Target, methylated-DNA-protein-cysteine methyltransferase related protein from unclassified Pseudoxanthomonas: MAQDLSTPESRAQAILSAIRAVPAGQVAGYGEIARRAGLPGRARLVAQVLRKYGAPDLPWYRILLSSGQIAFPEGSKGYREQSQRLRAEGVKVVKGKVIGQKAAPSVDEQIWGPG

Starting nanobody, numbered sequentially: QVQLVESGGGLVQAGGSLRLSCAASGNTFGLRAMGWYRQTPGSQRELVATIDLDDDDDAGNTNYVDSVKGRFTISGDNAKNTVYLQMSSLKPEDTAVYYCNLKLLLLGGFPDYDYWGQGTQVTVSS

Structure prediction before any mutation:
């Protein structure tokens, strides 16, 4: 299946699709979302797409810095809302950092194949 | 999370030029705009120039306070997360601490979040 990533709109849709695929109770980094969308190295584009094309039903709150840290400033509305939504999904958040989770948990954590 | 480091300030005679630089480090995935503000003792910090970086366009949309139009130019190097303020035809009234600002907007519907540098002194002697 070839992705058409030649236009800004097609790149945005690929990114949005990758974000929507993150299951409840899991998280992913901006760079990992970019890789899943076929756009390795384009983590900044993921942030731009969230800003420009965000939708109410998009699980934006599952997207973190690669360190596991919430990108919103501490004490901001976005920080509080993201923390609250993650906790409501059973994700442990301490001082804005997700604890005990990996971006693609279980299989990827323990196995280098089967690819 | 984001740190801003200004450089390029100093003492200069009226009519002279300076180039300020501001390098951002840390995670800037929500970067919307960068800019320069200035402040004199006893006054509120005032806008000098901004550049909106809504897309990966180093030439972005720029805005200037009227008192510096034609004399100051803001530009950006998006690959380095750096903005510059080229100041020309400097006047004693440009004397101030100049602060770099970075605005982060991670998701529409939330307010921009500001990061500030520590400031760099510009002193224009007559």
């Amino acid at each position: 299946m070839a992705q058409d990533l030649s236009t800004p709109e097609s790149r945005a849709q690929a990114i949005l699709s990758a974000i929507r695929a993150v299951p409840a109770g899991q998280v992913a980094g901006y760079g990992e979302i970019a890789r899943r969308a076929g756009l390795p190295g384009r983590a900044r584009l993921v942030a731009q797409v969230l800003r420009k094309y965000g939708a109410p039903d998009l699980p934006w709150y599952r997207i973190l810095l690669s360190s596991g840290q919430i990108a919103f400033p501490e004490g901001s509305k976005g920080y509080r809302e993201q923390s609250q939504r993650l906790r409501a999904e059973g994700v442990k958040v301490v001082k804005g950092k997700v604890i005990g989770q990996k971006a693609a948990p279980s299989v990827d954590e323990q196995i280098w194949g089967p690819g | 999370q984001v740190q801003l480091v200004e450089s390029g300030g100093g003492l200069v005679q009226a009519g002279g030029s300076l180039r300020l630089s501001c390098a951002a480090s840390g995670n800037t995935f929500g970067l919307r705009a960068m800019g320069w503000y200035r402040q004199t003792p006893g006054s509120q910090r005032e806008l000098v120039a901004t550049i909106d970086l809504d897309d990966d366009d180093d030439a972005g949309n720029t805005n200037y306070v009227d008192s510096v139009k034609g004399r100051f130019t803001i530009s950006g190097d998006n690959a380095k997360n750096t903005v510059y303020l080229q100041m020309s035809s400097l006047k004693p009234e440009d004397t101030a601490v100049y602060y770099c600002n970075l605005k982060l907007l991670l998701l529409g519907g939330f307010p921009d979040y500001d990061y500030w540098g520590q400031g760099t002194q510009v002193t224009v002697s007559s």

All structures and outcomes here are computed predictions, not laboratory measurements.

## Mutant 1

D54->E and D55->S alter CDR2 residues that graze target Q48, while L105->Y replaces a CDR3 leucine resting against target R51. Should the binder carry these changes, its predicted affinity will fall. No reliable binding geometry emerges, leaving the cause open.

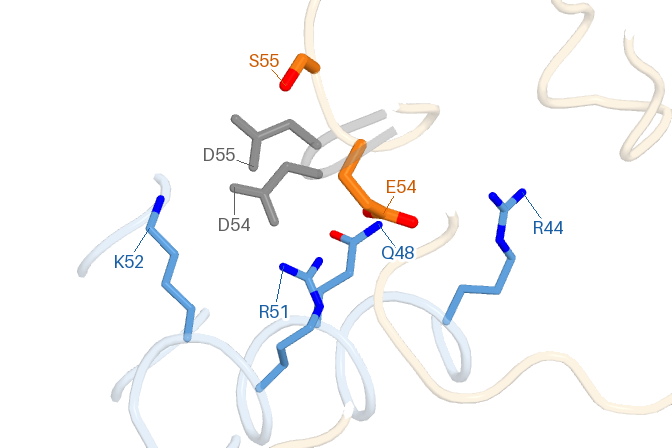
D54->E and D55->S overlaid on the parent pose near target Q48 and R51, with old side chains gray, new ones orange and target residues blue. Only one of the repeated predictions is pictured each time, with dashes for its possible hydrogen bonds; the text counts only contacts that most of the models share.

## Mutant 2

In CDR3, Y113->E replaces a ring lying against target P73, and D114->N alters a residue without a stable contact. Should both be adopted, the target is expected to be held more weakly. The binder's placement is uncertain, but glutamate is plausibly a poor substitute for an aromatic face against proline.

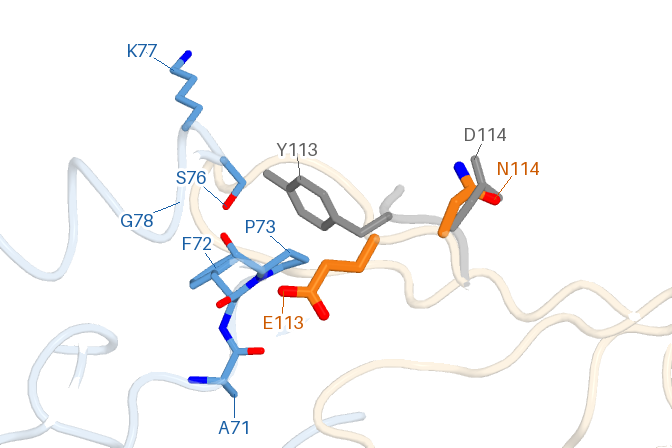
Y113->E and D114->N overlaid on the parent pose near target F72, P73 and K77.

## Mutant 3

Y113->E again removes the ring from target P73, now with G108->V at a glycine skimming target L50 and R51. Predicted status: affinity diminished versus the parent sequence. No dependable complex results, and the shared Y113->E is a suspect, though never tested alone.

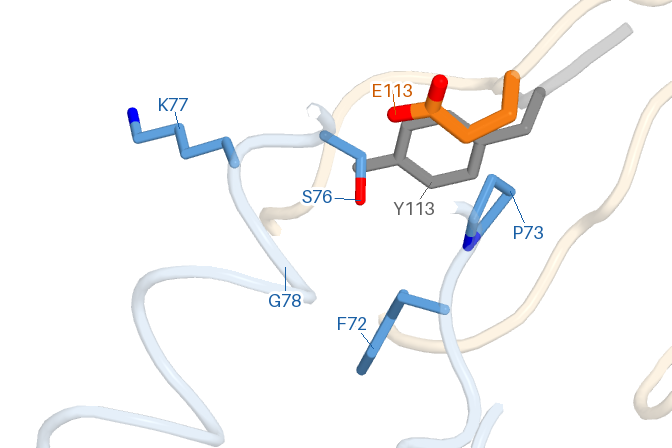
Y113->E near target F72, P73 and S76.

## Mutant 4

D55->A trims a side chain brushing target Q48, and L104->K charges a CDR3 position with no lasting contact. Should the binder carry both, its modelled affinity will fall. The geometry is too uncertain to explain why.

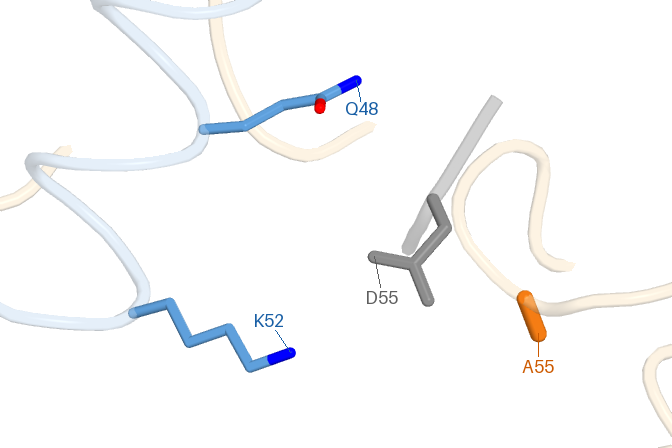
D55->A overlaid on the parent pose near target Q48 and K52.

## Mutant 5

G30->M in CDR1 and L104->W enlarge residues without stable contacts, while D54->R reverses a charge beside target Q48. Should these be adopted, the target is predicted to be held about equally tightly.

M30 meets target A47 and A71, and W104 lies against target P73 while hydrogen-bonding to the A71 backbone. R54 finds no steady partner. Loss of the salt bridge from binder D56 to target R42 may cancel the gains. The starting design remains the parent sequence.

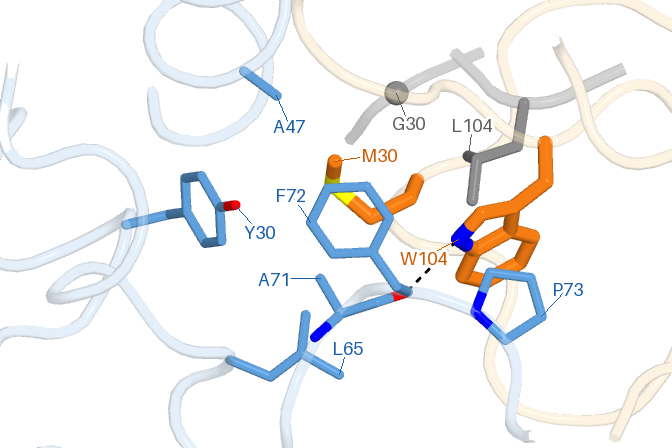
G30->M and L104->W near target A47, A71 and P73.

## Mutant 6

F29->K replaces a CDR1 ring nestled among target Y30, A43, R44 and L65. D56->S removes the acid paired with target R42, and L107->H replaces a leucine against target L50 and W60. Predicted status: affinity diminished versus the parent sequence. No clear placement emerges; giving up nonpolar packing and a salt bridge together is the likely cost.

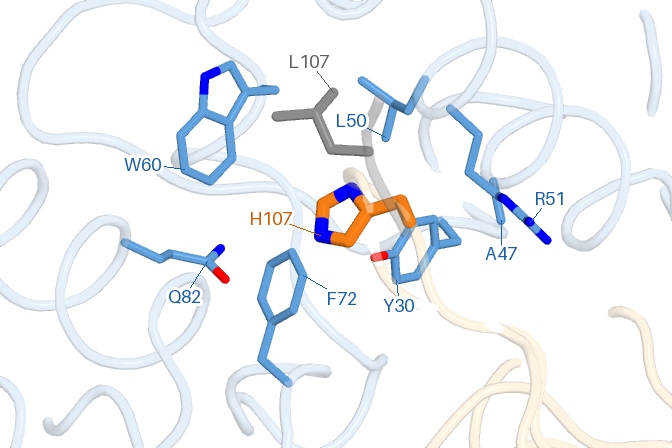
L107->H near target L50, W60 and F72.

## Mutant 7

G108->T alters the glycine skimming target L50 and R51, F110->L removes a ring from target W60, F72, K77 and G78, and Y113->K removes another from target P73. Should the binder carry all three, its computed affinity will fall. The new contacts are unresolved, though lost aromatic surface may contribute.

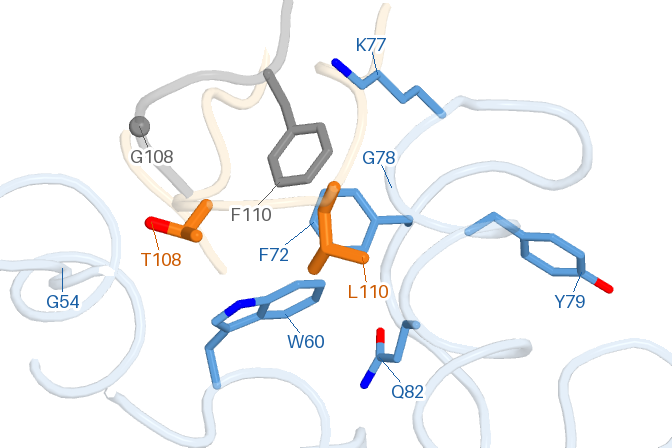
F110->L and G108->T overlaid on the parent pose near target G54, W60 and F72.

## Mutant 8

G30->L adds a side chain where there is no stable contact, L106->G removes one from target A71 and F72, and G108->V enlarges the glycine beside target L50 and R51. Should these be adopted, the target is predicted to be held more tightly. This mutant becomes the parent sequence.

The binder shifts, and L30 takes over target A71. The G106 backbone hydrogen-bonds to target R51, while V108 pairs backbones with target L50 and fits against L50, G54 and W60. Binder L107 trades target W60 for A47. Glycine may let CDR3 reseat, although no change is isolated. Since G108->V also occurs in mutant 3, its companions appear to matter.

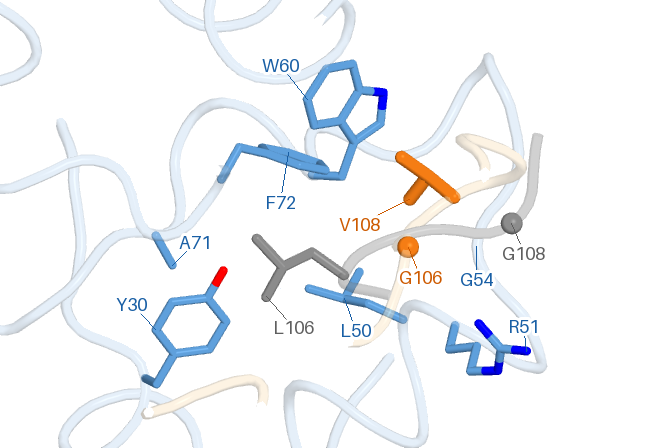
G108->V and L106->G near target L50, R51, W60 and F72.

## Mutant 9

L30->M alters the contact with target A71, D55->S a residue with a backbone hydrogen bond to target Q48, and L105->V the leucine against target R51. Predicted status: affinity greatly diminished versus the parent sequence. The complex is poorly defined; the shorter valine may fit the arginine's aliphatic stem less well.

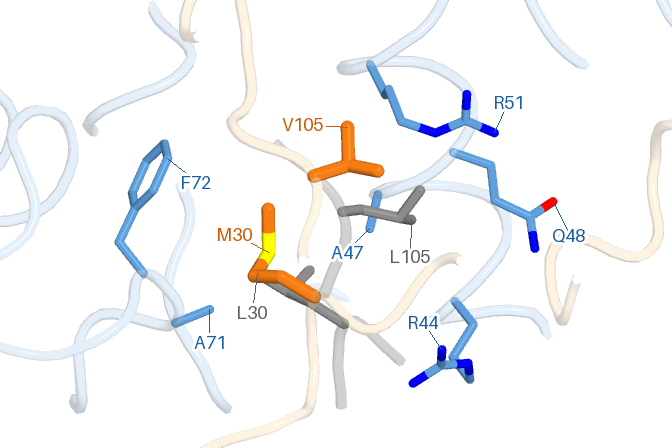
L30->M and L105->V near target Q48, R51 and A71.

## Mutant 10

L31->E replaces a CDR1 leucine that touches target W112 and bonds through its backbone to target R44. Y115->W enlarges a ring grazing target P73. Should the binder carry both, its predicted affinity will fall sharply. No trustworthy arrangement appears, but a carboxylate may be unsuited to leucine's nonpolar contact.

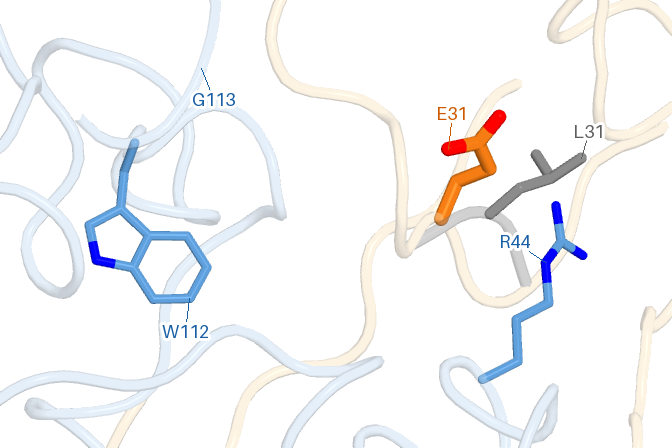
L31->E near target R44, W112 and G113.

## Mutant 11

F29->Q replaces the ring among target Y30, A43, R44, A47, L65 and E109. R32->Y and L105->I alter residues against target R51, the former removing a like charge. Should these be adopted, the target is expected to be held more weakly.

Q29 keeps target L65 and hydrogen-bonds to target S66, Y32 hydrogen-bonds to target R51, and I105 touches target A47, Q48 and R51. These gains apparently fail to repay the ring's lost packing and the broken backbone bond between binder V108 and target L50.

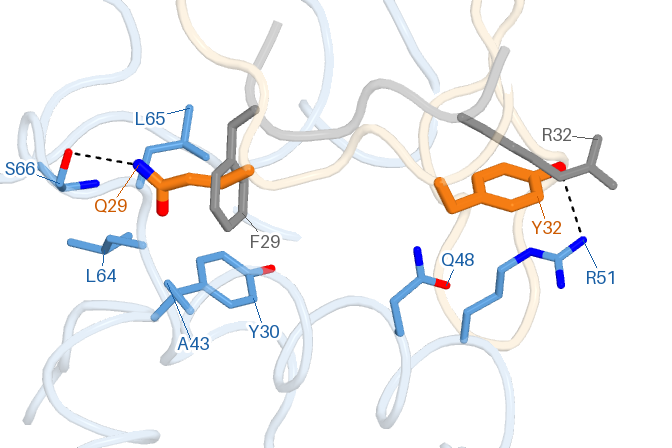
F29->Q and R32->Y near target Y30, R51, L65 and S66.

## Mutant 12

L30->M and L105->V again replace the leucines on target A71 and R51, now with Y115->H at the fringe of target P73. Predicted status: affinity greatly diminished versus the parent sequence. Placement is unreliable, but the resemblance to mutant 9 implicates the shared pair without separating its members.

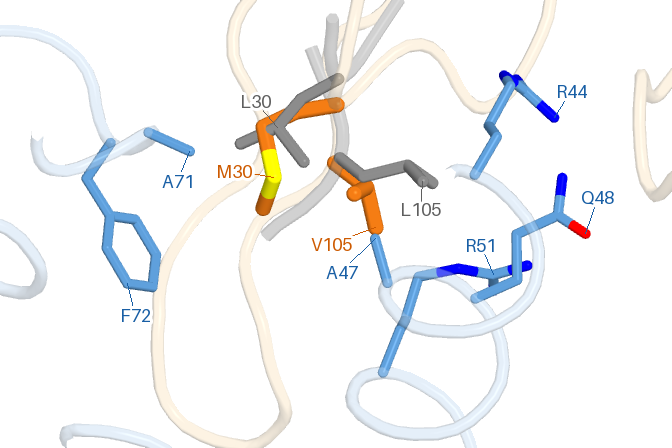
L30->M and L105->V near target A47, R51 and A71.

## Mutant 13

V108->S replaces the valine against target L50, G54 and W60. F110->W enlarges the ring among target W60, F72, K77, G78 and E81, and D112->V removes a salt bridge to target R51. Should the binder carry these changes, its modelled affinity will fall steeply. With no settled geometry, lost packing, crowding and lost charge pairing all remain possible causes.

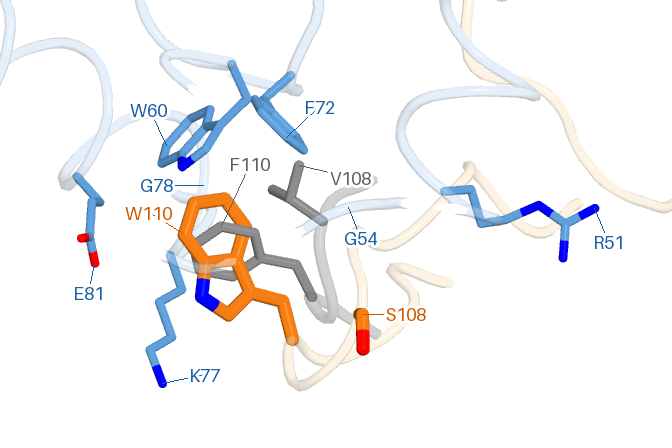
F110->W and V108->S near target G54, W60 and F72.

## Mutant 14

D54->R reverses the charge grazing target Q48, and F110->Q removes the ring from the target patch around W60 and F72. Should both be adopted, the target is predicted to be held more tightly. This mutant becomes the parent sequence.

R54 still only brushes target Q48. The Q110 and L107 backbones hydrogen-bond to target R51, L107 moves from target A47 and L50 to W60, and L30 reaches target F72. Binder R32 no longer sits close to target R51. These adjustments may outweigh the missing ring, but neither change can be credited alone.

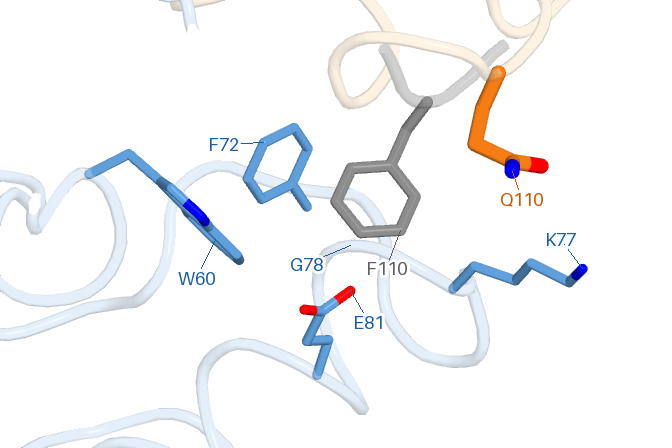
F110->Q near target W60, F72 and E81.

## Mutant 15

N27->S shortens a CDR1 residue hydrogen-bonded to the target A71 backbone, while L53->A and P111->S alter residues lightly touching target Q48 and R51, respectively. Predicted status: affinity greatly diminished versus the parent sequence.

S27 and S111 have no stable partners, although the A53 backbone bonds to target Q48. The binder shifts, moving F29 from target Y30, A43 and R44 to A71. Losing the asparagine's bond may unsettle CDR1.

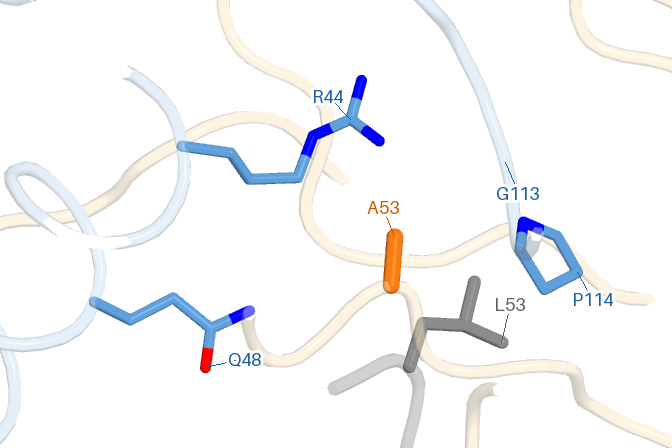
L53->A near target R44 and Q48.

## Mutant 16

T28->F and L53->I alter residues skimming target R44 and Q48, respectively, and D57->N neutralizes an acid paired with target R11 and R42. Should the binder carry these changes, its computed affinity will fall.

In a shifted complex, F28 grazes target L65, I53 meets target R44 and W112, and N57 has no steady partner. The lost charge pairing plausibly outweighs the added packing.

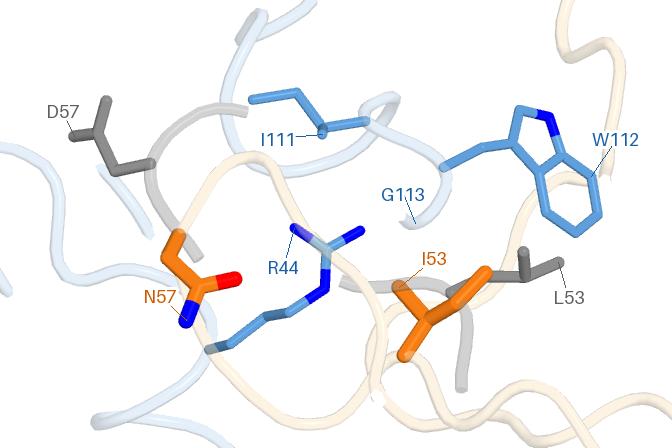
L53->I and D57->N near target R44 and W112, with the parent binder overlaid on the new pose.

## Mutant 17

A33->V alters a CDR1 residue without stable contacts, G109->F replaces a glycine grazing target R51, and Q110->F restores a ring where the backbone bonds to that arginine. Should these be adopted, the target is predicted to be held more tightly. This mutant becomes the parent sequence.

F109 covers target P56 and W60, and F110 returns to target W60, F72, K77, G78 and E81. V33 stays unengaged. The binder shifts, with F29 moving to target A71 and F72 and L30 taking over target Y30. Enclosing target W60 with neighbouring rings is a likely source of the gain.

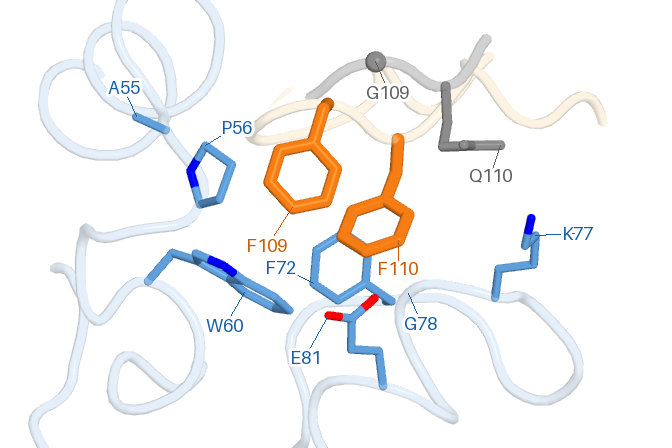
Q110->F and G109->F near target P56, W60 and F72.

## Mutant 18

N27->T alters the contact with target Q69, L31->V shortens a leucine spanning target A47, Q48 and R51, and L107->I reshapes one against target A47 and F72. Predicted status: affinity greatly diminished versus the parent sequence.

T27 disengages and V31 loses target R51, although I107 adds target L50. Binder F29 leaves target L65, and D55 and D56 lose hydrogen bonds to target Q48 and the R44 backbone, respectively. Branching close to the backbone may disturb how the loops sit.

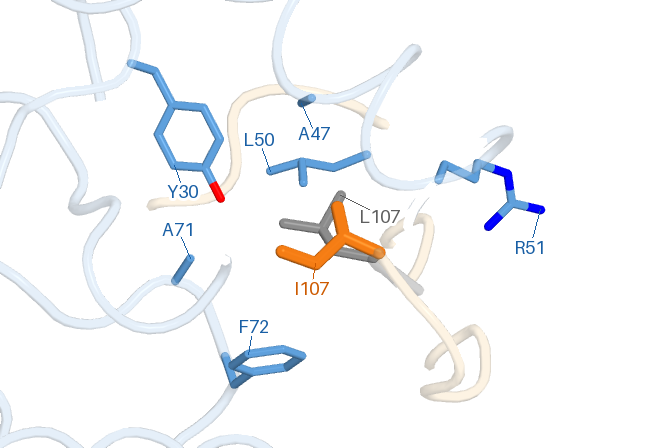
L107->I near target A47, L50 and F72.

## What the predictions favor

The best design is mutant 17, which accumulates G30->L, A33->V, D54->R, L106->G, G108->V and G109->F and is predicted to bind far more tightly than the start.

Final sequence: QVQLVESGGGLVQAGGSLRLSCAASGNTFLLRVMGWYRQTPGSQRELVATIDLRDDDDAGNTNYVDSVKGRFTISGDNAKNTVYLQMSSLKPEDTAVYYCNLKLLGLVFFPDYDYWGQGTQVTVSS

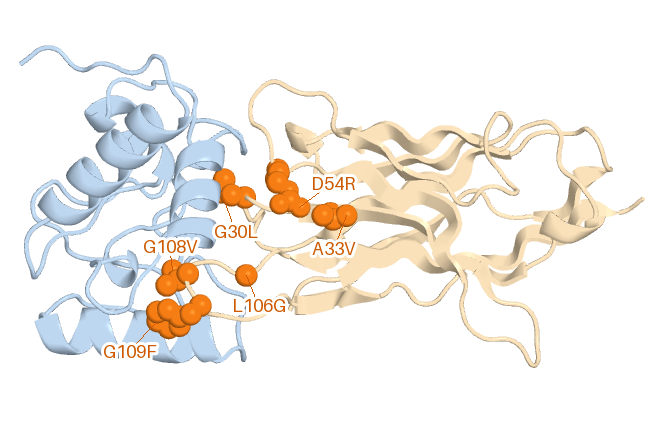
The final complex, with the target pale blue, the binder pale orange and side chains differing from the start as orange spheres.

The predictions favor a nonpolar CDR3 tip, with L107, V108, F109 and F110 covering the target surface around W60 and F72. The backbones of binder G106 and V108 bond to target R51 and L50, respectively. In CDR1, aromatic F29 and the leucines at 30 and 31 spread over target Y30, A47, L65 and A71. Acids at binder positions 56 and 112 pair with target R42 and R51, while L105 lies along target R51 and Y113 against target P73.

The predictions disfavor polar replacements for binder F29, charges at 113, substitutions of L31, L105 or L107, and removal of salt-bridging acids. Position 110 depends on context, since glutamine and phenylalanine each appear in an improved mutant. Because every mutant combines changes, these preferences for individual positions remain inferences.